Side-chain edits in a minibinder against a SUKH-3 immunity protein

The target was the SUKH-3 immunity protein of a toxin-antitoxin system.

Target sequence: MGEIAVERRTVEWVSNPRDTESALSWQLERVGSAAWQDWSLKFQRMAFGYAQDSGWHDPADALRWLDHHALLHEGAVPRGALVWYQAADRIRVACSLGSGQVVGPLPSGQVGVAELSELSTDYVWSDAHFPFAH

Starting binder: MLEALRRLMDFLRRLARSGRPSAKDRIMLRARLIEFAYEMTPPEVRAARKRAARERARALGDPDPSDDDDEYDKSATLPR

The predicted pose of the binder on its target:
């Protein structure tokens, strides 16, 4: 099956309520919190300023959507990108600080800063878009 | 359940034919495995775990204005 034409497009990106630096500062202010242990996607959606959920049921659902739309990338992760990775028994998401570091709820149970290479050998990234959040 | 297993096996066959799977292929496979294992967990256990996680988050002072069950980090671990 070739390319599918869509008459109505909803993939036009709008600016997030918080820009990259503000979203990263929001997360860094919460380093040490255990409230987000099971809610990495919710944490990122809130960090970028959305009051309503992302519309994805979990990080794996987000991955499938992003993959379907060719929005997942490999290689060097730019600052502010969402990083989707596998840790133990879960798919999780963090936000890039650049230079191989990420911030978000960590497998340890607390929001923290970690080296991406120490979290997982298998990860992909996307721009920080939340197409169904509001 | 039988359909979910069939889809997983079909995906695995495609990976085997492609040779060396990419990082994206590997994480997408892991996502499918996690979803399958989650669905094997009894529904009442899944609901209780999610409710407890939501209650923990609220108790630690981070209110959820949406108050629905979306955005939960599903776990592949089955109860013992």
């Amino acid at each position: 099956m070739g390319e599918i034409a869509v008459e109505r497009r909803t993939v036009e990106w709008v600016s997030n309520p918080r820009d990259t630096e503000s979203a990263l500062s929001w997360q860094l202010e919460r380093v040490g919190s255990a409230a987000w242990q099971d809610w990495s996607l919710k944490f990122q959606r809130m960090a970028f300023g959305y009051a309503q959920d992302s519309g994805w049921h979990d990080p794996a659902d987000a991955l499938r959507w992003l993959d379907h739309h060719a929005l997942l990338h490999e290689g060097a992760v730019p600052r502010g990108a969402l990083v989707w990775y596998q840790a133990a028994d879960r798919i999780r998401v963090a936000c890039s600080l650049g230079s191989g570091q990420v911030v978000g709820p960590l497998p340890s149970g607390q929001v923290g800063v970690a080296e991406l290479s120490e979290l997982s050998t298998d990860y992909v990234w996307s721009d920080a878009h939340f197409p169904f959040a509001h | 359940m039988l359909e979910a297993l069939r889809r997983l096996m079909d995906f695995l066959r495609r990976l085997a034919r492609s040779g060396r799977p990419s990082a994206k292929d590997r994480i997408m496979l892991r996502a499918r495995l996690i979803e399958f294992a989650y669905e094997m967990t009894p529904p009442e256990v899944r609901a209780a775990r999610k409710r407890a996680a939501r209650e923990r988050a609220r108790a630690l002072g981070d209110p959820d204005p949406s108050d629905d069950d979306d955005e939960y980090d599903k776990s592949a671990t089955l109860p013992r």

Every structure and effect reported here was predicted by computation, not measured.

1. The first mutant combined L60→M in helix 3 with Y72→F in the following loop. L60 lay against target A34 and A35, and Y72 against target D38 and W39. Predicted complex formation was unaffected, so the starting design remained the baseline. Both replacements kept those contacts and the backbone hydrogen bond from position 72 to target H57 survived, suggesting that the tyrosine hydroxyl was dispensable.

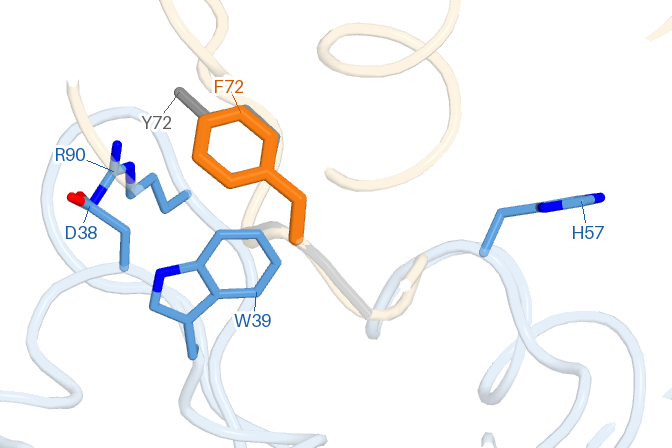
Y72→F near target D38, W39 and H57, with the old side chain gray, the new one orange and target residues blue. Throughout, dashed lines are the polar contacts of just the one model drawn; the text follows the consensus of the predictions, so the two can differ.

2. L60→Q, beside target A34 and A35, was paired with A76→F, at a loop position touching target D89. The mutant was predicted to bind equally well and was set aside. Both residues kept their partners, so neither site appeared very selective.

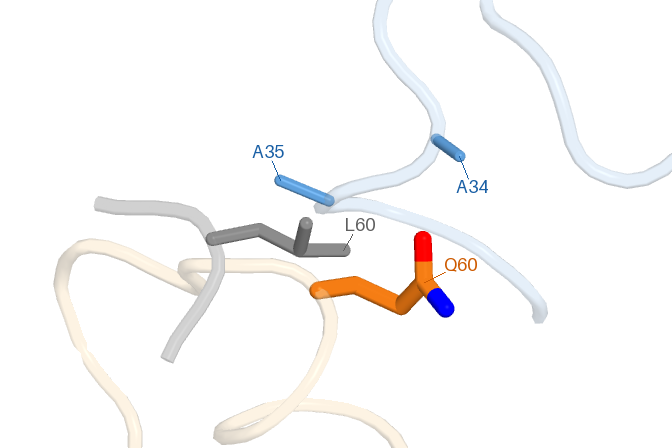
L60→Q beside target A34 and A35.

3. D62→T replaced a loop aspartate that only grazed target A35 and W36. Carrying it, the binder was expected to attach more firmly, and this mutant became the baseline. Threonine nestled against both residues and hydrogen-bonded to the backbone of A35. A neutral polar group probably suited this largely nonpolar patch better than a charge.

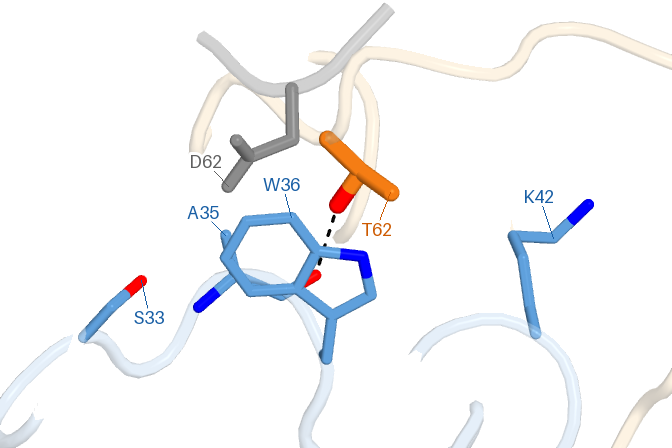
D62→T beside target A35 and W36.

4. P65→M and K74→G were made together in the loop. P65 had no steady partner, while K74 formed a salt bridge with target D58. Relative to the baseline, the pair was predicted to favor complex formation, and both were kept. Methionine reached target W39 and K42, while glycine gave up the bridge. New packing or a freer backbone may have helped, but neither edit was tested alone.

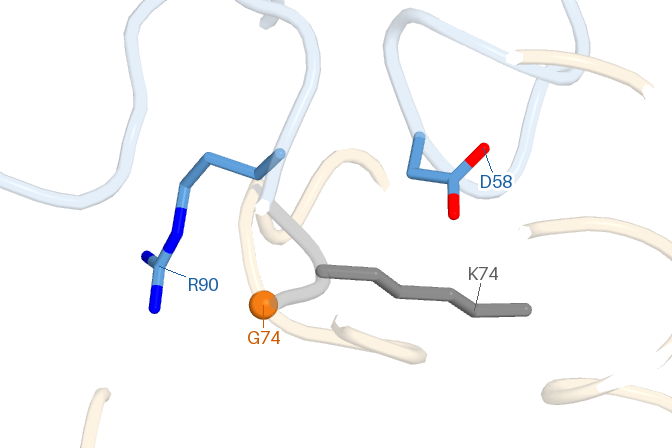
K74→G near target D58 and R90.

5. I27→V shortened a helix 2 residue seated among target L63, Y85, I91 and V124. Modelled binding was about as good, and the baseline stood. Valine touched target D122 and Y123 instead; new contacts from binder A31 and R32 may have offset the lost packing.

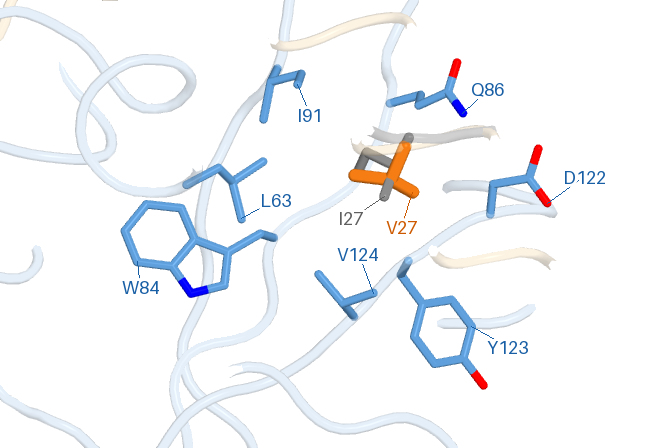
I27→V among target L63, I91, D122, Y123 and V124.

6. The loop edits M65→Y and T77→N replaced residues lying, respectively, against target W39 and K42 and against target D89. The mutant was expected to attach with equal firmness and was not kept. Tyrosine added target W36 to its partners, while asparagine only brushed D89, so a gain and a loss may have cancelled.

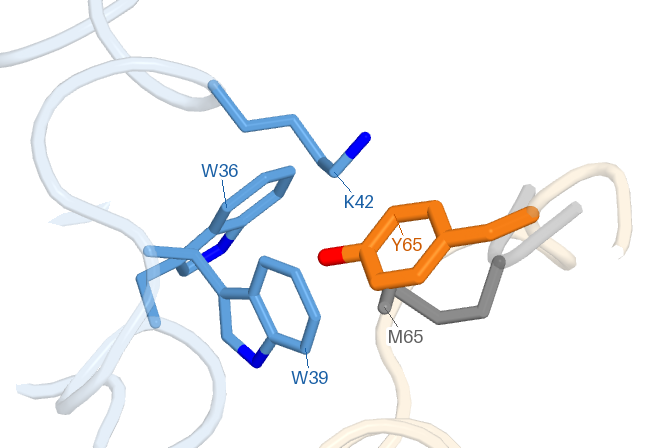
M65→Y beside target W36, W39 and K42.

7. A31→W and I34→Y enlarged two helix 2 residues. The A31 backbone hydrogen-bonded to target R64, and I34 touched target A60, R90 and I91. The pair was predicted to disfavor complex formation and was dropped. Tryptophan hydrogen-bonded to the backbone of target A60 and tyrosine to target D58, but binder I27 and M28 both lost target L63, and I27 also lost I91. The added bulk probably displaced the helix, though either edit could have been responsible.

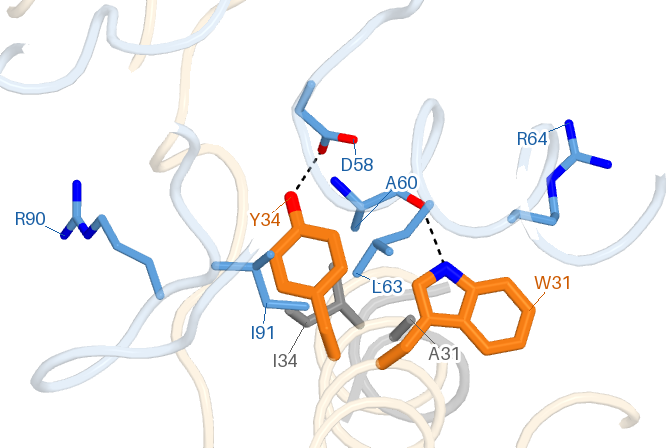
A31→W and I34→Y near target D58, A60, R64 and I91.

8. E71→N changed a loop glutamate that formed a salt bridge with target R45 and hydrogen bonds with S54. The mutant was predicted to bind equally well, and E71 stayed. Asparagine hydrogen-bonded to target R45, S54 and the W56 backbone, apparently standing in for the charge pair.

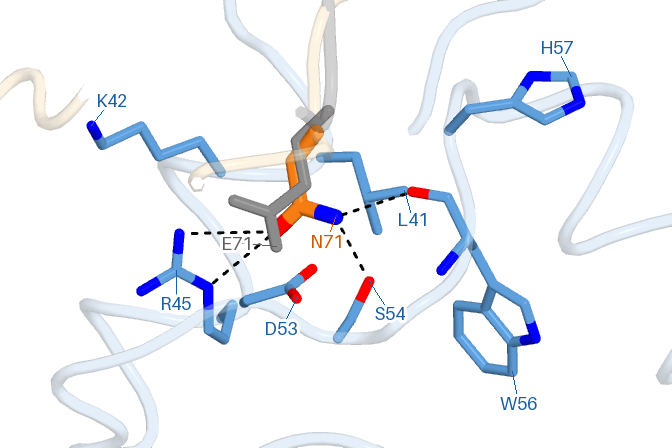
E71→N among target R45, S54 and W56.

9. D73→N neutralized a loop residue that paired with target R92 and hydrogen-bonded to target W39 and S40. Computed attachment was about as firm, and D73 stayed. Asparagine lost those links but bonded to the backbone of target I91, perhaps in compensation.

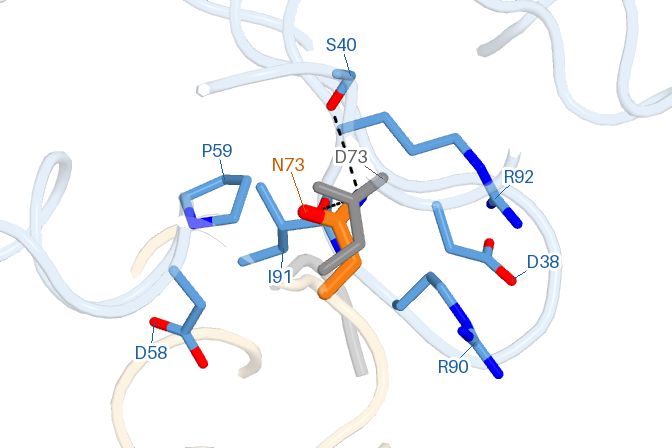
D73→N near target S40, I91 and R92.

10. R26→M and E35→D altered helix 2 residues that formed salt bridges with target D122 and R64, respectively. Predicted complex formation was unaffected, and neither was kept. Aspartate preserved its bridge, while methionine merely rested against D122, suggesting that the charge at position 26 was not essential.

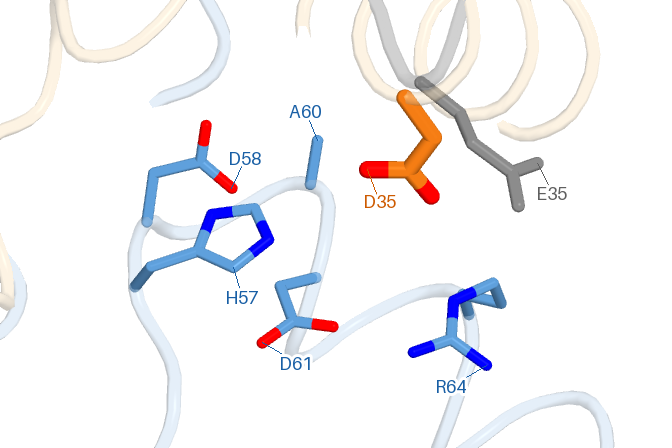
E35→D near target H57, A60 and R64.

11. R32→Y in helix 2 accompanied T62→N in the loop. R32 sat against the like-charged target R64, and T62 against target A35 and W36. With these edits the binder was predicted to bind better, and it became the baseline. Tyrosine still touched R64, and asparagine reproduced threonine's contacts. Relief of charge repulsion was a plausible reason, although the two contributions were not separated.

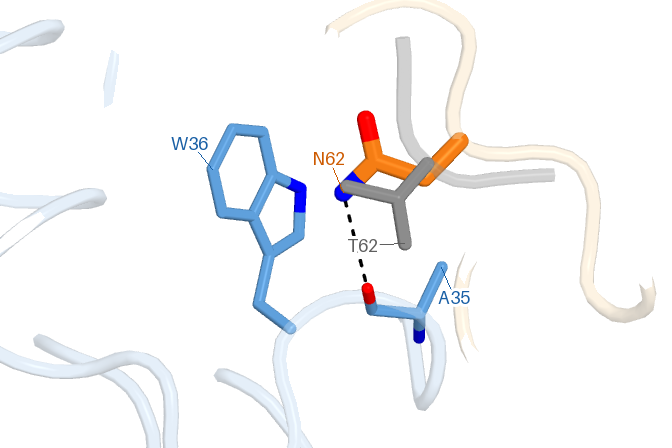
T62→N beside target A35 and W36.

12. S66→E changed a loop serine that scarcely reached target K42. The mutant was expected to attach just as firmly, leaving the baseline in place. Glutamate also stayed at the fringe and formed no salt bridge, which probably explained the lack of effect.

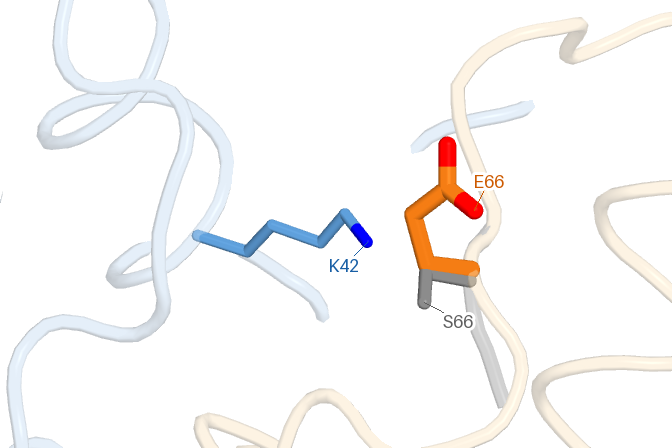
S66→E near target K42.

13. I27→F enlarged the helix 2 residue lying among target L63, Y85, I91 and V124. It seemed to leave modelled complex formation unaffected and was not adopted. The ring exchanged I91 for target D122, while binder R26 lost its bridge to D122. As with valine, the site appeared to accommodate a different nonpolar shape.

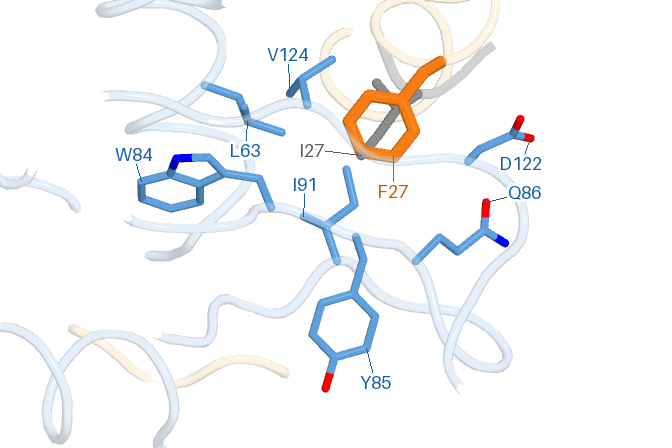
I27→F among target L63, Y85, D122 and V124.

14. A23→L in helix 2 was combined with D69→P in the loop. A23 skimmed target T121 and D122, and D69 formed a salt bridge with target K42. Predicted binding was about equal, so the baseline stood. Leucine remained peripheral, and proline traded the bridge for contact with target W39, possibly an even exchange.

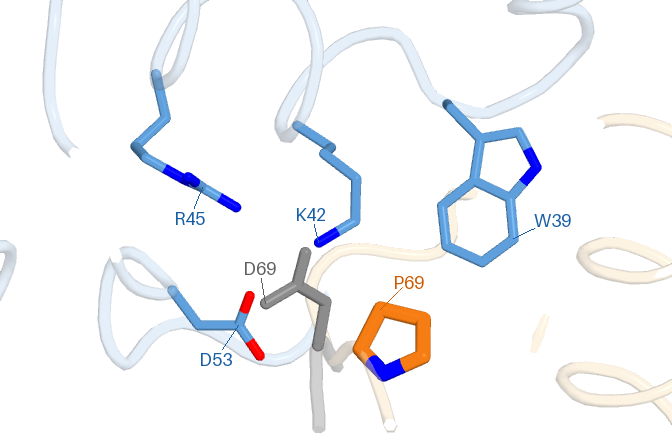
D69→P near target W39 and K42.

15. D69→R reversed the loop charge paired with target K42. The binder was expected to attach with equal firmness, and D69 stayed. Arginine hydrogen-bonded to the backbone of target G55 instead, again suggesting that the bridge was replaceable.

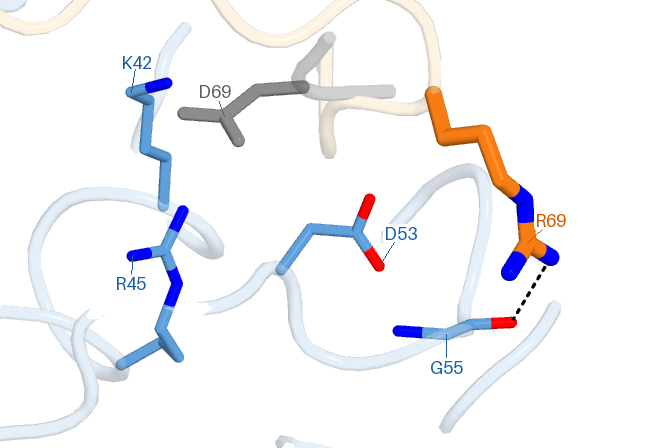
D69→R near target K42 and G55.

16. D70→Q changed a loop residue that touched target H57 and bonded through its backbone to target D53. Computed complex formation was much the same, and the edit was not kept. Glutamine added a hydrogen bond to D53, perhaps offset by the loss of backbone bonds from binder E71 and Y72 to H57.

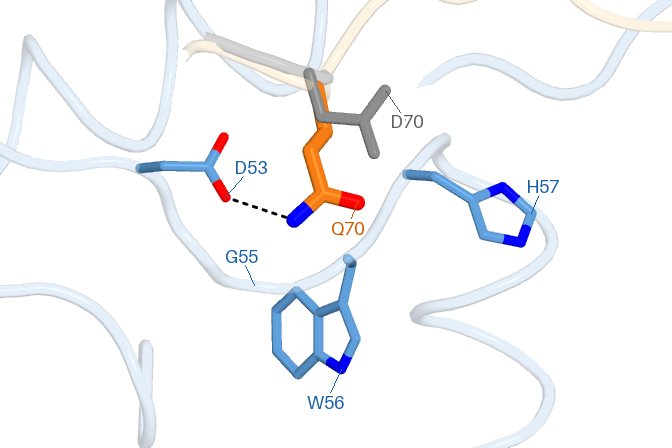
D70→Q beside target D53 and H57.

17. D70→G removed the same side chain from beside target D53 and H57. The mutant was predicted to bind equally well, and the baseline held. Glycine made little contact, while binder E71 gained a backbone bond to target W56. The side chain at position 70 seemed to matter little.

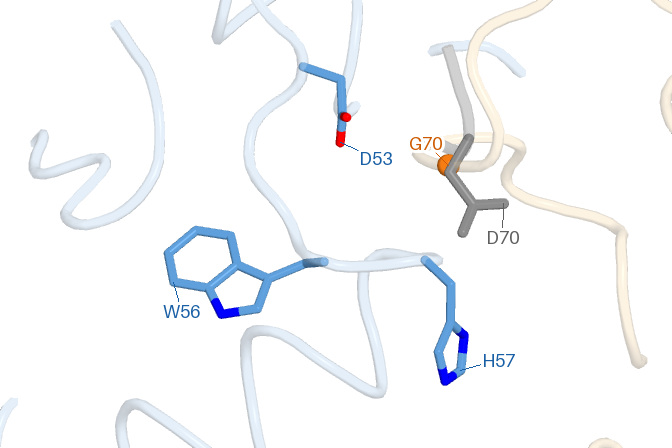
D70→G near target D53, W56 and H57.

The best design was mutant 11, which carried R32→Y, D62→N (by way of threonine), P65→M and K74→G. It was predicted to bind far better than the start, with a confidently modelled interface.

Final binder: MLEALRRLMDFLRRLARSGRPSAKDRIMLRAYLIEFAYEMTPPEVRAARKRAARERARALGNPDMSDDDDEYDGSATLPR

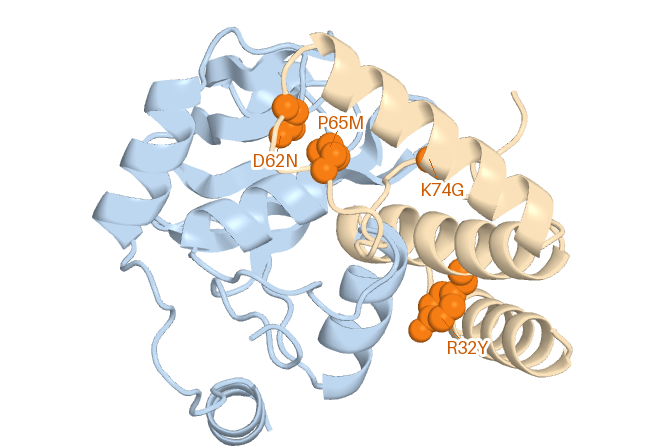
The final complex, with the target pale blue, the binder pale orange and side chains that differ from the start as orange spheres.

The predictions favored a binder that engaged this target through both helix 2 and the long loop after helix 3. On the helix, they favored nonpolar residues at 27, 28 and 34 over the target patch around L63 and I91, with some latitude in size at 27. Binder K24 and an acid at 35 flanked this core, pairing with target D67 and R64. Tyrosine rather than arginine at 32, beside R64, belonged to a favored pair of edits.

In the loop, the predictions favored a neutral hydrogen-bonding residue at 62 against target A35 and W36, and methionine at 65 against target W39 together with glycine at 74. Positions 71 to 73 made extensive contacts, accepting an acid or amide at 71 and 73 and either tyrosine or phenylalanine at 72. Changing the charge at 66, 69 or 70 brought no predicted gain. The combination to avoid was large aromatic rings at both 31 and 34, which appeared to unseat the helix from its nonpolar patch.